Researcher: How does an antibody hold on to a largely helical surface where acidic side chains lie among amides, basic residues and hydrophobic groups? Polar groups give up water when they are covered and need partners in return, while nonpolar ones need a close fit. The target is a hemerythrin-like domain-containing protein from Clostridium, and the binder is an antibody Fv.

Target sequence: MLGLFTDRLLICVDKIDEQHIKLFNAIEQFREACNDRDWDEVIRVFNFLKVYFENHFKDEEEYMVKYMYSGYEEHKAEHNLFLRKIYAFDSVLKMNYISITKIMEMNEFFTENFVMHLSEVDSKLGVFLNDKL

Starting design: VH: QVQLQQWGAGLLKPSETLSLTCAVYGGSLGGYAWSWIRQPPGKGLEWIGEIRHTGRTKYNPSLKSRVTMSVDTSKNQFSLKVSSVTAADTAVYFCARLDIYQLYLDVWGKGTTVTVSS VL: QSVLTQPPSASGTPGQRVSISCSGSSSKFRGWLVWWYQQLPGTAPKLLIFFNKIRPSGVPDRFSGSKSGTSASLAISGLRSEDEADYYCAARASLGSGGVFGTGTKVTVL

Predicted starting complex, target first:
Amino acid sequence: MLGLFTDRLLICVDKIDEQHIKLFNAIEQFREACNDRDWDEVIRVFNFLKVYFENHFKDEEEYMVKYMYSGYEEHKAEHNLFLRKIYAFDSVLKMNYISITKIMEMNEFFTENFVMHLSEVDSKLGVFLNDKL
Amino acid sequence: QVQLQQWGAGLLKPSETLSLTCAVYGGSLGGYAWSWIRQPPGKGLEWIGEIRHTGRTKYNPSLKSRVTMSVDTSKNQFSLKVSSVTAADTAVYFCARLDIYQLYLDVWGKGTTVTVSS
Amino acid sequence: QSVLTQPPSASGTPGQRVSISCSGSSSKFRGWLVWWYQQLPGTAPKLLIFFNKIRPSGVPDRFSGSKSGTSASLAISGLRSEDEADYYCAARASLGSGGVFGTGTKVTVL
């Protein structure tokens, strides 16, 4: 994942797949900014990720409601847990200092938890939506 | 709204160093990557490299040993140098802005013709 | 140099469909994303397609992209005289790497 977006992560819903590709690109840019110790860029890309995940999850949830996906409540709960972690990191960034340890935690979170969400949670939605679309 | 204006020497002798500059108007250097692309007469596009406002670079491996890019954030400019030029470096050189999330070149300069004499 | 091969030329009459292939020689190309650029005579290139098949705002829907295995394709349906230009595919070996351009295709409207 850290170097390439792979076909195994596609759910074959064009709008969602485009969003997943953009998120992977942004996570890579976050990692590069962290490696460069470019704290202005780290904050800029984090803010992009925060807003983009909010909108992305909202778009997924709209698909779930429109097609009456039975896994909606469980999937939405995963989105809420993901966003709560993002909001916790957002609060840390607003505390007038940046910890290298906390930045590394953010980078690991985005990389690991997003891939987990795609492979385990979004893949089920993808199978369902392709049956309806 | 963002515009790129580029300039530099258009005629060089073999072994000289090509030097081009691109100024960014209507936007800042941060949040994007900045690229140089060249096109020899009657031929296709060749990516040369890209640079971030921090100075971090990525270069075409075939040119890496001769290419240096730099950024001047105070002037909102980025630059290209190609050392030890030969006739093979004759081309139109473009600067361009790279969108870092969609990874495409969305704003281009008008091009600078560089000729290396034989 | 470039490992993305395109036919040097393609032609059609107004209203016809023209397709341009873009082939990578490496098996790794199967996982790559492809962009397409149009270059009108005497101008800088302009983006037509990104992420294999997505059109940015303002690009007519008669331009379409696809990718399968080691080959990508740009199609121009309803060919018009203003489509006479050079077309380049582009790709990246990874999302964090630099890019490469294809060899280019000159489209002529007959």
């Amino acid at each position: 994942m850290l170097g390439l977006f792979t076909d195994r992560l596609l759910i074959c819903v064009d709008k969602i797949d485009e969003q997943h590709i953009k998120l992977f690109n942004a996570i890579e840019q976050f990692r590069e900014a962290c490696n460069d110790r470019d704290w202005d860029e780290v904050i800029r890309v984090f803010n992009f990720l925060k807003v983009y995940f909010e909108n992305h999850f909202k778009d997924e949830e709209e698909y779930m409601v429109k097609y009456m996906y039975s896994g909606y409540e469980e999937h939405k709960a995963e989105h809420n847990l993901f966003l709560r972690k993002i909001y916790a990191f957002d609060s840390v960034l607003k505390m007038n200092y940046i910890s290298i340890t906390k930045i590394m935690e953010m980078n690991e979170f985005f990389t690991e938890n997003f891939v987990m969400h795609l492979s385990e949670v979004d893949s089920k939605l993808g199978v369902f939506l392709n049956d309806k679309l | 709204q963002v515009q790129l204006q580029q300039w530099g020497a258009g005629l060089l002798k073999p072994s000289e160093t090509l030097s081009l500059t691109c100024a960014v108007y209507g936007g800042s250097l941060g949040g994007y990557a900045w690229s140089w692309i060249r096109q020899p007469p009657g031929k296709g596009l060749e990516w040369i490299g890209e640079i971030r406002h921090t100075g971090r670079t990525k270069y075409n491996p075939s040119l890496k040993s001769r290419v240096t890019m730099s950024v001047d954030t105070s002037k909102n400019q980025f630059s290209l140098k190609v050392s030890s030029v030969t006739a093979a470096d004759t081309a139109v050189y473009f600067c361009a802005r790279l969108d870092i999330y969609q990874l495409y070149l969305d704003v281009w300069g008008k091009g600078t013709t560089v000729t290396v004499s034989s | 140099q470039s490992v993305l091969t395109q036919p040097p030329s393609a032609s059609g009459t107004p209203g016809q469909r023209v397709s341009i292939s873009c082939s990578g020689s490496s098996s790794k190309f199967r996982g790559w994303l492809v962009w397409w650029y149009q270059q009108l005579p005497g101008t800088a290139p302009k983006l037509l397609i990104f992420f294999n098949k997505i059109r940015p705002s303002g690009v007519p829907d008669r331009f379409s992209g696809s990718k399968s295995g080691t080959s990508a394709s740009l199609a121009i349906s309803g060919l018009r005289s203003e489509d006479e230009a050079d077309y380049y595919c582009a790709a990246r070996a990874s999302l964090g790497s630099g890019g490469v351009f294809g060899t280019g295709t000159k489209v002529t409207v007959l």

Modeller: Every structure and outcome here is a computed prediction, untested by experiment. Binder residues carry H: or L: for the heavy or light chain, and target residues have no prefix. Numbering is sequential along each chain, with no antibody scheme applied. Each design is made from, and compared with, the best so far, called the incumbent.

Researcher: Does binding survive H:Tyr101→Glu intact?

Modeller: No, it is predicted to weaken greatly, so the starting design remains the incumbent. This CDR-H3 tyrosine rests against Ala26 and Phe48 on the target's helices, while its backbone hydrogen-bonds to Asn25. Glutamate removes the ring and brings a charge toward nonpolar neighbours, which is probably costly. The variant has no reliable modelled pose, so that explanation rests on the old contacts.

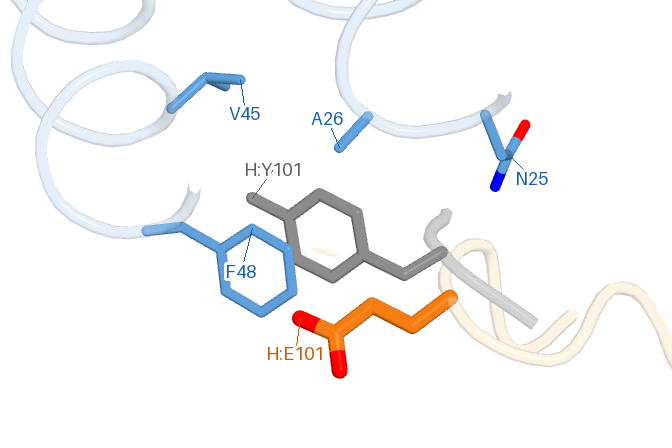
H:Tyr101→Glu is shown with the old side chain in gray, the new one in orange, and target residues Asn25, Ala26, Val45 and Phe48 in blue. The close-ups each come from a single predicted structure, whose polar contacts are dashed; some don't hold up in repeat predictions, and the text doesn't count them.

Researcher: How does binding shift, if at all, with L:Gly31→Tyr?

Modeller: Predicted binding shifts sharply downward, and glycine stays. This CDR-L1 residue only grazes the target's Phe5, and with tyrosine the binder cannot be placed with confidence. There may be no room for a large ring, or the loop may need a backbone shape that glycine adopts more easily.

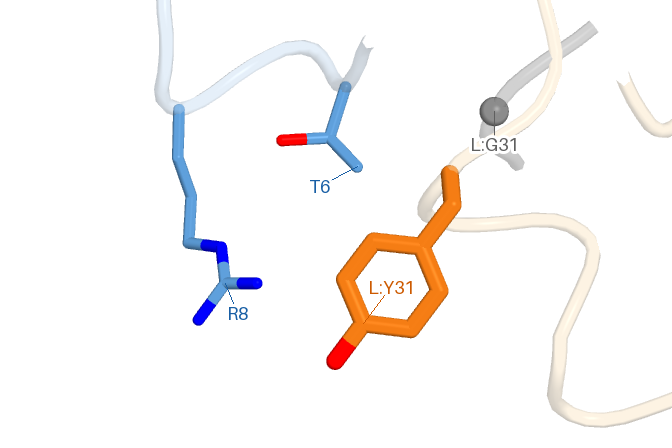
L:Gly31→Tyr is shown with target residues Thr6 and Arg8.

Researcher: Does L:Trp32→Ile compromise binding relative to the incumbent?

Modeller: No, it is a large predicted improvement, and this design becomes the incumbent. Neither side chain makes a lasting contact with the target, but the surroundings change. Next door in CDR-L1, L:Gly31 gains a backbone-to-backbone hydrogen bond with Asp7. In CDR-L3, L:Leu95 gains packing against Gly3 and loses it against Asn25. The benefit seems indirect: replacing the bulky indole may let the light-chain loops settle better against the target.

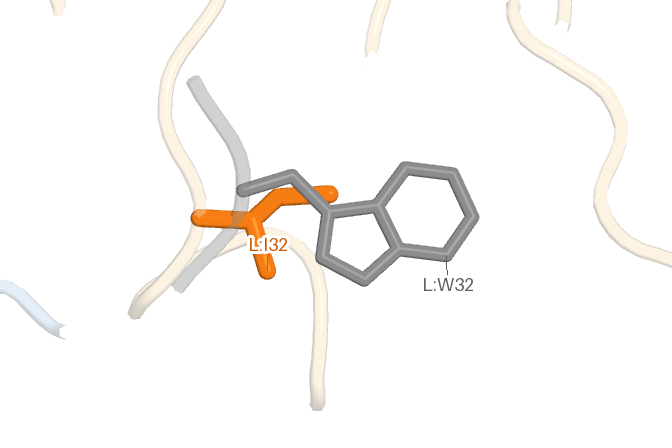
L:Trp32→Ile is shown with no target residue near enough to be drawn.

Researcher: Say what H:Thr54→Ser does to the interaction with the target.

Modeller: It tightens the modelled interaction and is carried forward. In CDR-H2, threonine lies against Asp38 in a target loop, whereas serine only brushes Asp36 and Asp38. Meanwhile the backbone of H:Ile100 gains a hydrogen bond to Gln29. Serine keeps the hydroxyl and drops a methyl group, which may ease the fit beside these carboxylates.

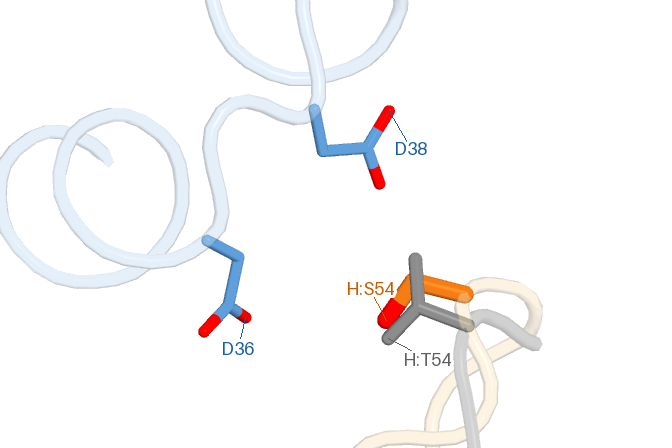
H:Thr54→Ser is shown with target residues Asp36 and Asp38.

Researcher: Would L:Leu33→Phe hurt how this binder sticks to the target?

Modeller: Yes, it is predicted to hurt badly, so leucine is retained. From CDR-L1, leucine nestles against the target's Phe5 and Ile21. Phenylalanine is hydrophobic too, yet it yields no trustworthy binding geometry. A reasonable inference is that this patch accommodates a branched aliphatic side chain better than a larger, rigid ring.

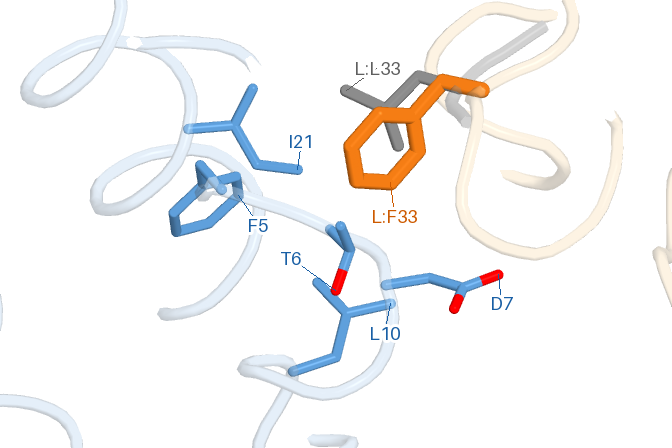
L:Leu33→Phe is shown with target residues Phe5, Thr6, Asp7, Leu10 and Ile21.

Researcher: Does H:Tyr101→Thr make this a better or a worse binder?

Modeller: A far worse binder in the prediction, and the incumbent stands. No dependable pose emerges to compare with tyrosine's contacts at Asn25, Ala26 and Phe48. Threonine is neutral and has a hydroxyl, so the loss with glutamate is probably about more than charge, and a hydroxyl alone seems insufficient.

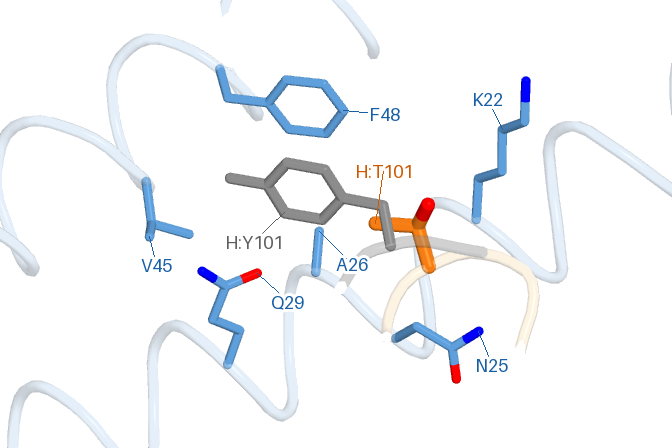
H:Tyr101→Thr is shown with target residues including Asn25, Ala26 and Phe48.

Researcher: Does binding survive L:Arg30→Ala intact?

Modeller: Yes, predicted binding is about the same, and without a gain the incumbent keeps arginine. This CDR-L1 side chain has only a glancing contact with the target's Asp7, and alanine has no persistent contact. Opposite charges can lie near each other and apparently contribute little.

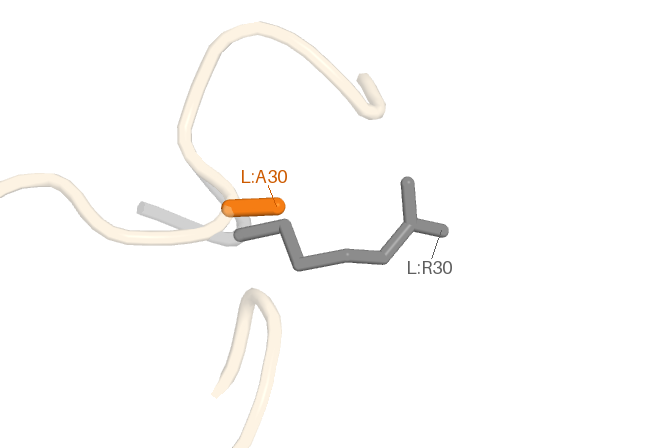
L:Arg30→Ala is shown with no target residue within drawing range.

Researcher: Which way, if any, does binding shift with H:Tyr101→Val?

Modeller: Computed binding shifts steeply downward, so tyrosine stays. Valine offers a nonpolar surface, but the placement of the binder is again uncertain. Glutamate, threonine and valine differ in charge and polarity, and all lack the ring. That suggests the packing against Ala26 and Phe48 depends on tyrosine's reach and broad aromatic face.

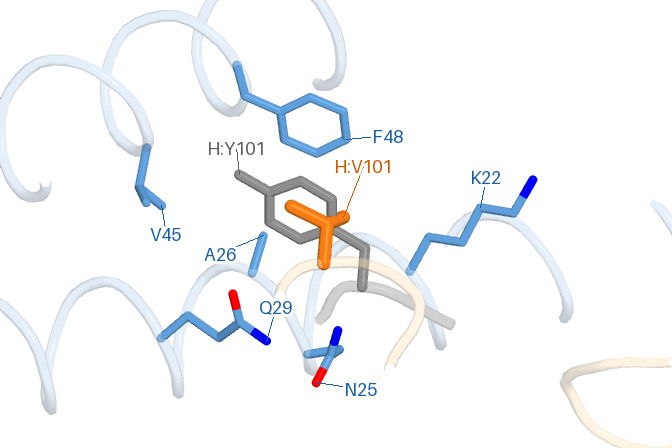
H:Tyr101→Val is shown with target residues including Ala26, Val45 and Phe48.

Researcher: Does L:Phe50→His compromise binding relative to the incumbent?

Modeller: Yes, it compromises predicted binding and is not kept. This framework phenylalanine, just before CDR-L2, presses against the target's Glu18, which histidine hardly reaches. H:Tyr101 gains packing with Gln29, but H:Ile100 loses its backbone hydrogen bond to that residue. Glutamate has a hydrocarbon stem as well as a charged tip, and the larger, less polar phenyl ring may cover it better.

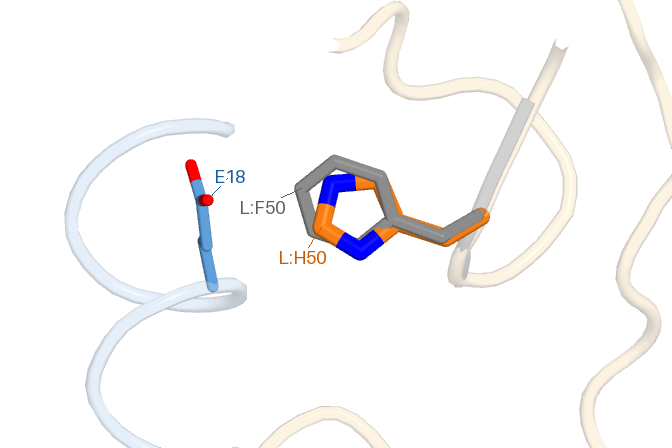
L:Phe50→His is shown with target residue Glu18.

Researcher: Say what L:Asn52→Tyr does to the interaction.

Modeller: It loosens the modelled interaction, so asparagine remains. This CDR-L2 residue just skims Asp7, and tyrosine finds no stable partner. Elsewhere, L:Gly31 loses its backbone bond with Asp7, and L:Leu33 loses its packing against Phe5 and Ile21. H:Arg52 gains a salt bridge with Glu32 and H:Ile100 a backbone hydrogen bond to Asn25, apparently without making up the difference. The added bulk may unseat CDR-L1.

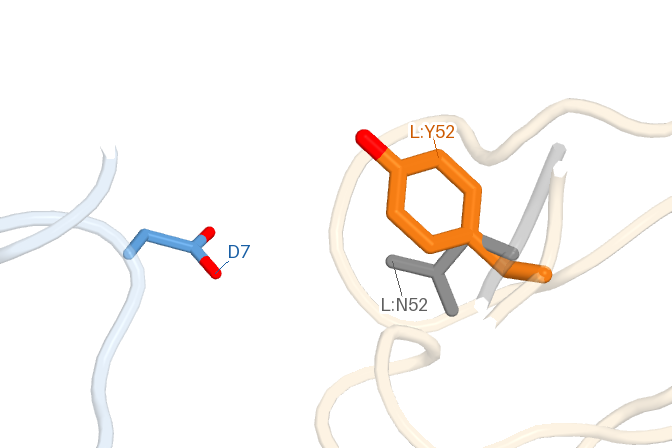
L:Asn52→Tyr is shown with target residue Asp7.

Researcher: Would H:Gly30→Glu hurt how the binder sticks?

Modeller: No, it is expected to have no real effect, and the incumbent is unchanged. Glycine in CDR-H1 is at the edge of contact with the target's Arg44. Glutamate forms a salt bridge with that arginine, and H:Tyr101 adds packing against Gln29. The attraction may only repay the cost of dehydrating the charges and restraining the side chains.

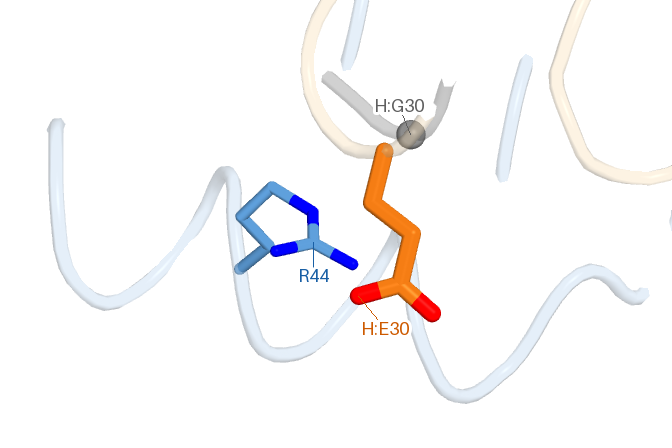
H:Gly30→Glu is shown with target residue Arg44.

Researcher: Is the binder better or worse with H:Gly30→Phe?

Modeller: Neither; predicted binding stays comparable, and glycine is kept. Like glycine, phenylalanine scarcely meets Arg44. H:His53 gains a hydrogen bond to Asp38 and packing against Glu41, while H:Ile100 loses its backbone bond to Gln29. These changes may cancel. With both an acid and an aromatic tolerated, this position looks peripheral.

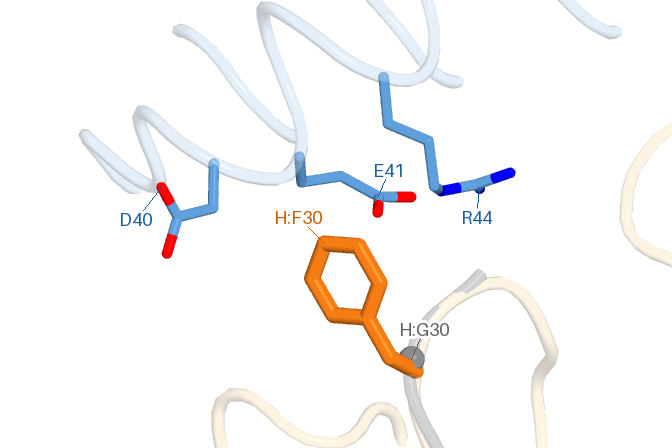
H:Gly30→Phe is shown with target residues Asp40, Glu41 and Arg44.

Researcher: Does binding survive H:Arg56→Phe intact?

Modeller: No, it is predicted to weaken, so arginine stays. From CDR-H2, arginine lies along the target's Glu32 and Asp36 and forms salt bridges with them. Phenylalanine retains only the packing against Asp36. These acids sit about a helical turn apart, an arrangement that probably suits a long, positively charged side chain able to span them.

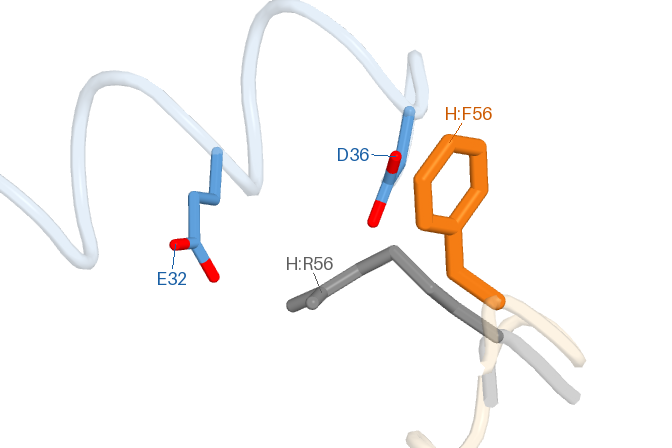
H:Arg56→Phe is shown with target residues Glu32 and Asp36.

Researcher: How does binding shift, if at all, with L:Ile54→Tyr?

Modeller: Predicted binding shifts upward, and this design becomes the incumbent. Isoleucine in CDR-L2 leans on Glu18. Tyrosine lies against Asp14 as well as Glu18 and hydrogen-bonds to the target's backbone there, so a longer side chain with a polar tip plausibly suits this helical stretch. Elsewhere, H:Ser54 gains a hydrogen bond to Asp38 and H:Tyr101 gains packing against Lys22, while packing is lost between H:Arg56 and Glu32 and between L:Phe51 and Lys22.

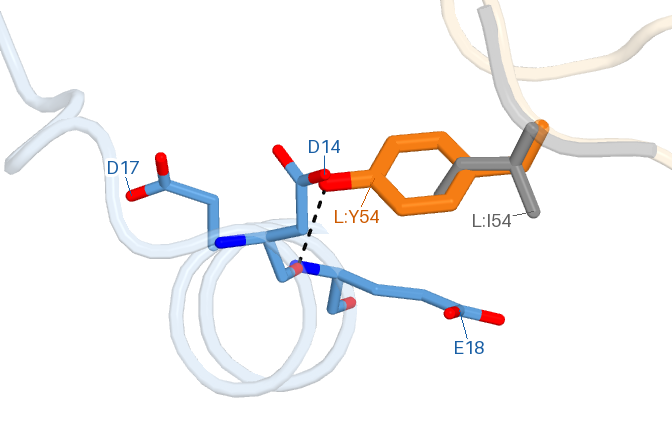
L:Ile54→Tyr is shown with target residues Asp14, Asp17 and Glu18.

Researcher: Which design ranks best overall?

Modeller: The one carrying L:Trp32→Ile/H:Thr54→Ser/L:Ile54→Tyr. It is predicted to bind far better than the starting design, and its interface is modelled with confidence.

Final design: VH: QVQLQQWGAGLLKPSETLSLTCAVYGGSLGGYAWSWIRQPPGKGLEWIGEIRHSGRTKYNPSLKSRVTMSVDTSKNQFSLKVSSVTAADTAVYFCARLDIYQLYLDVWGKGTTVTVSS VL: QSVLTQPPSASGTPGQRVSISCSGSSSKFRGILVWWYQQLPGTAPKLLIFFNKYRPSGVPDRFSGSKSGTSASLAISGLRSEDEADYYCAARASLGSGGVFGTGTKVTVL

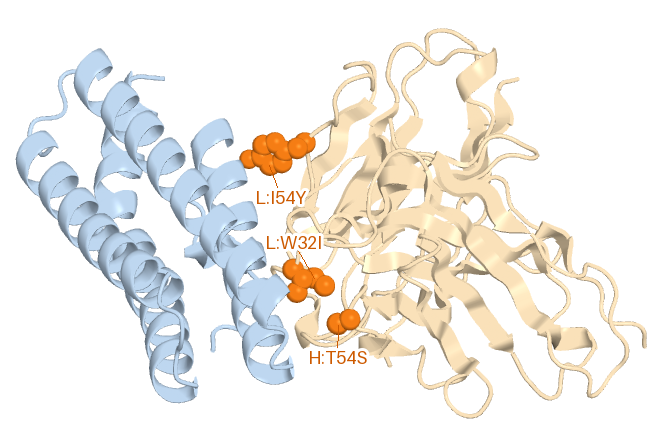
The whole final complex is shown with the target in pale blue, the binder in pale orange, and side chains that differ from the start as orange spheres.

Researcher: What does this target want from a binder?

Modeller: The predictions favor closely fitted packing, with tyrosine at H:101 against Lys22, Ala26 and Phe48, and leucine at L:33 against Phe5 and Ile21. The acidic regions appear to reward different kinds of partner. Glu32 and Asp36 suit the positive charge of H:Arg56, with H:Arg52 and H:Lys58 also pairing with Glu32. Around Asp14 and Glu18, the rings of L:Phe50 and L:Tyr54 are favored, alongside a salt bridge from L:Lys53 to Asp14. The supporting roles of H:Arg52, H:Lys58 and L:Lys53 rest on modelled contacts alone.

Beside these contacts, the predictions favor the less bulky option: glycine at L:31, isoleucine at L:32, asparagine at L:52 and serine at H:54. H:30 and L:30 tolerate the substitutions tried but gain nothing from them. The changes to avoid, on these predictions, are replacing the ring at H:101 with a short or acidic side chain, putting large aromatics at L:31, L:32, L:33 or L:52, using histidine at L:50, and trading the positive charge at H:56 for a nonpolar ring.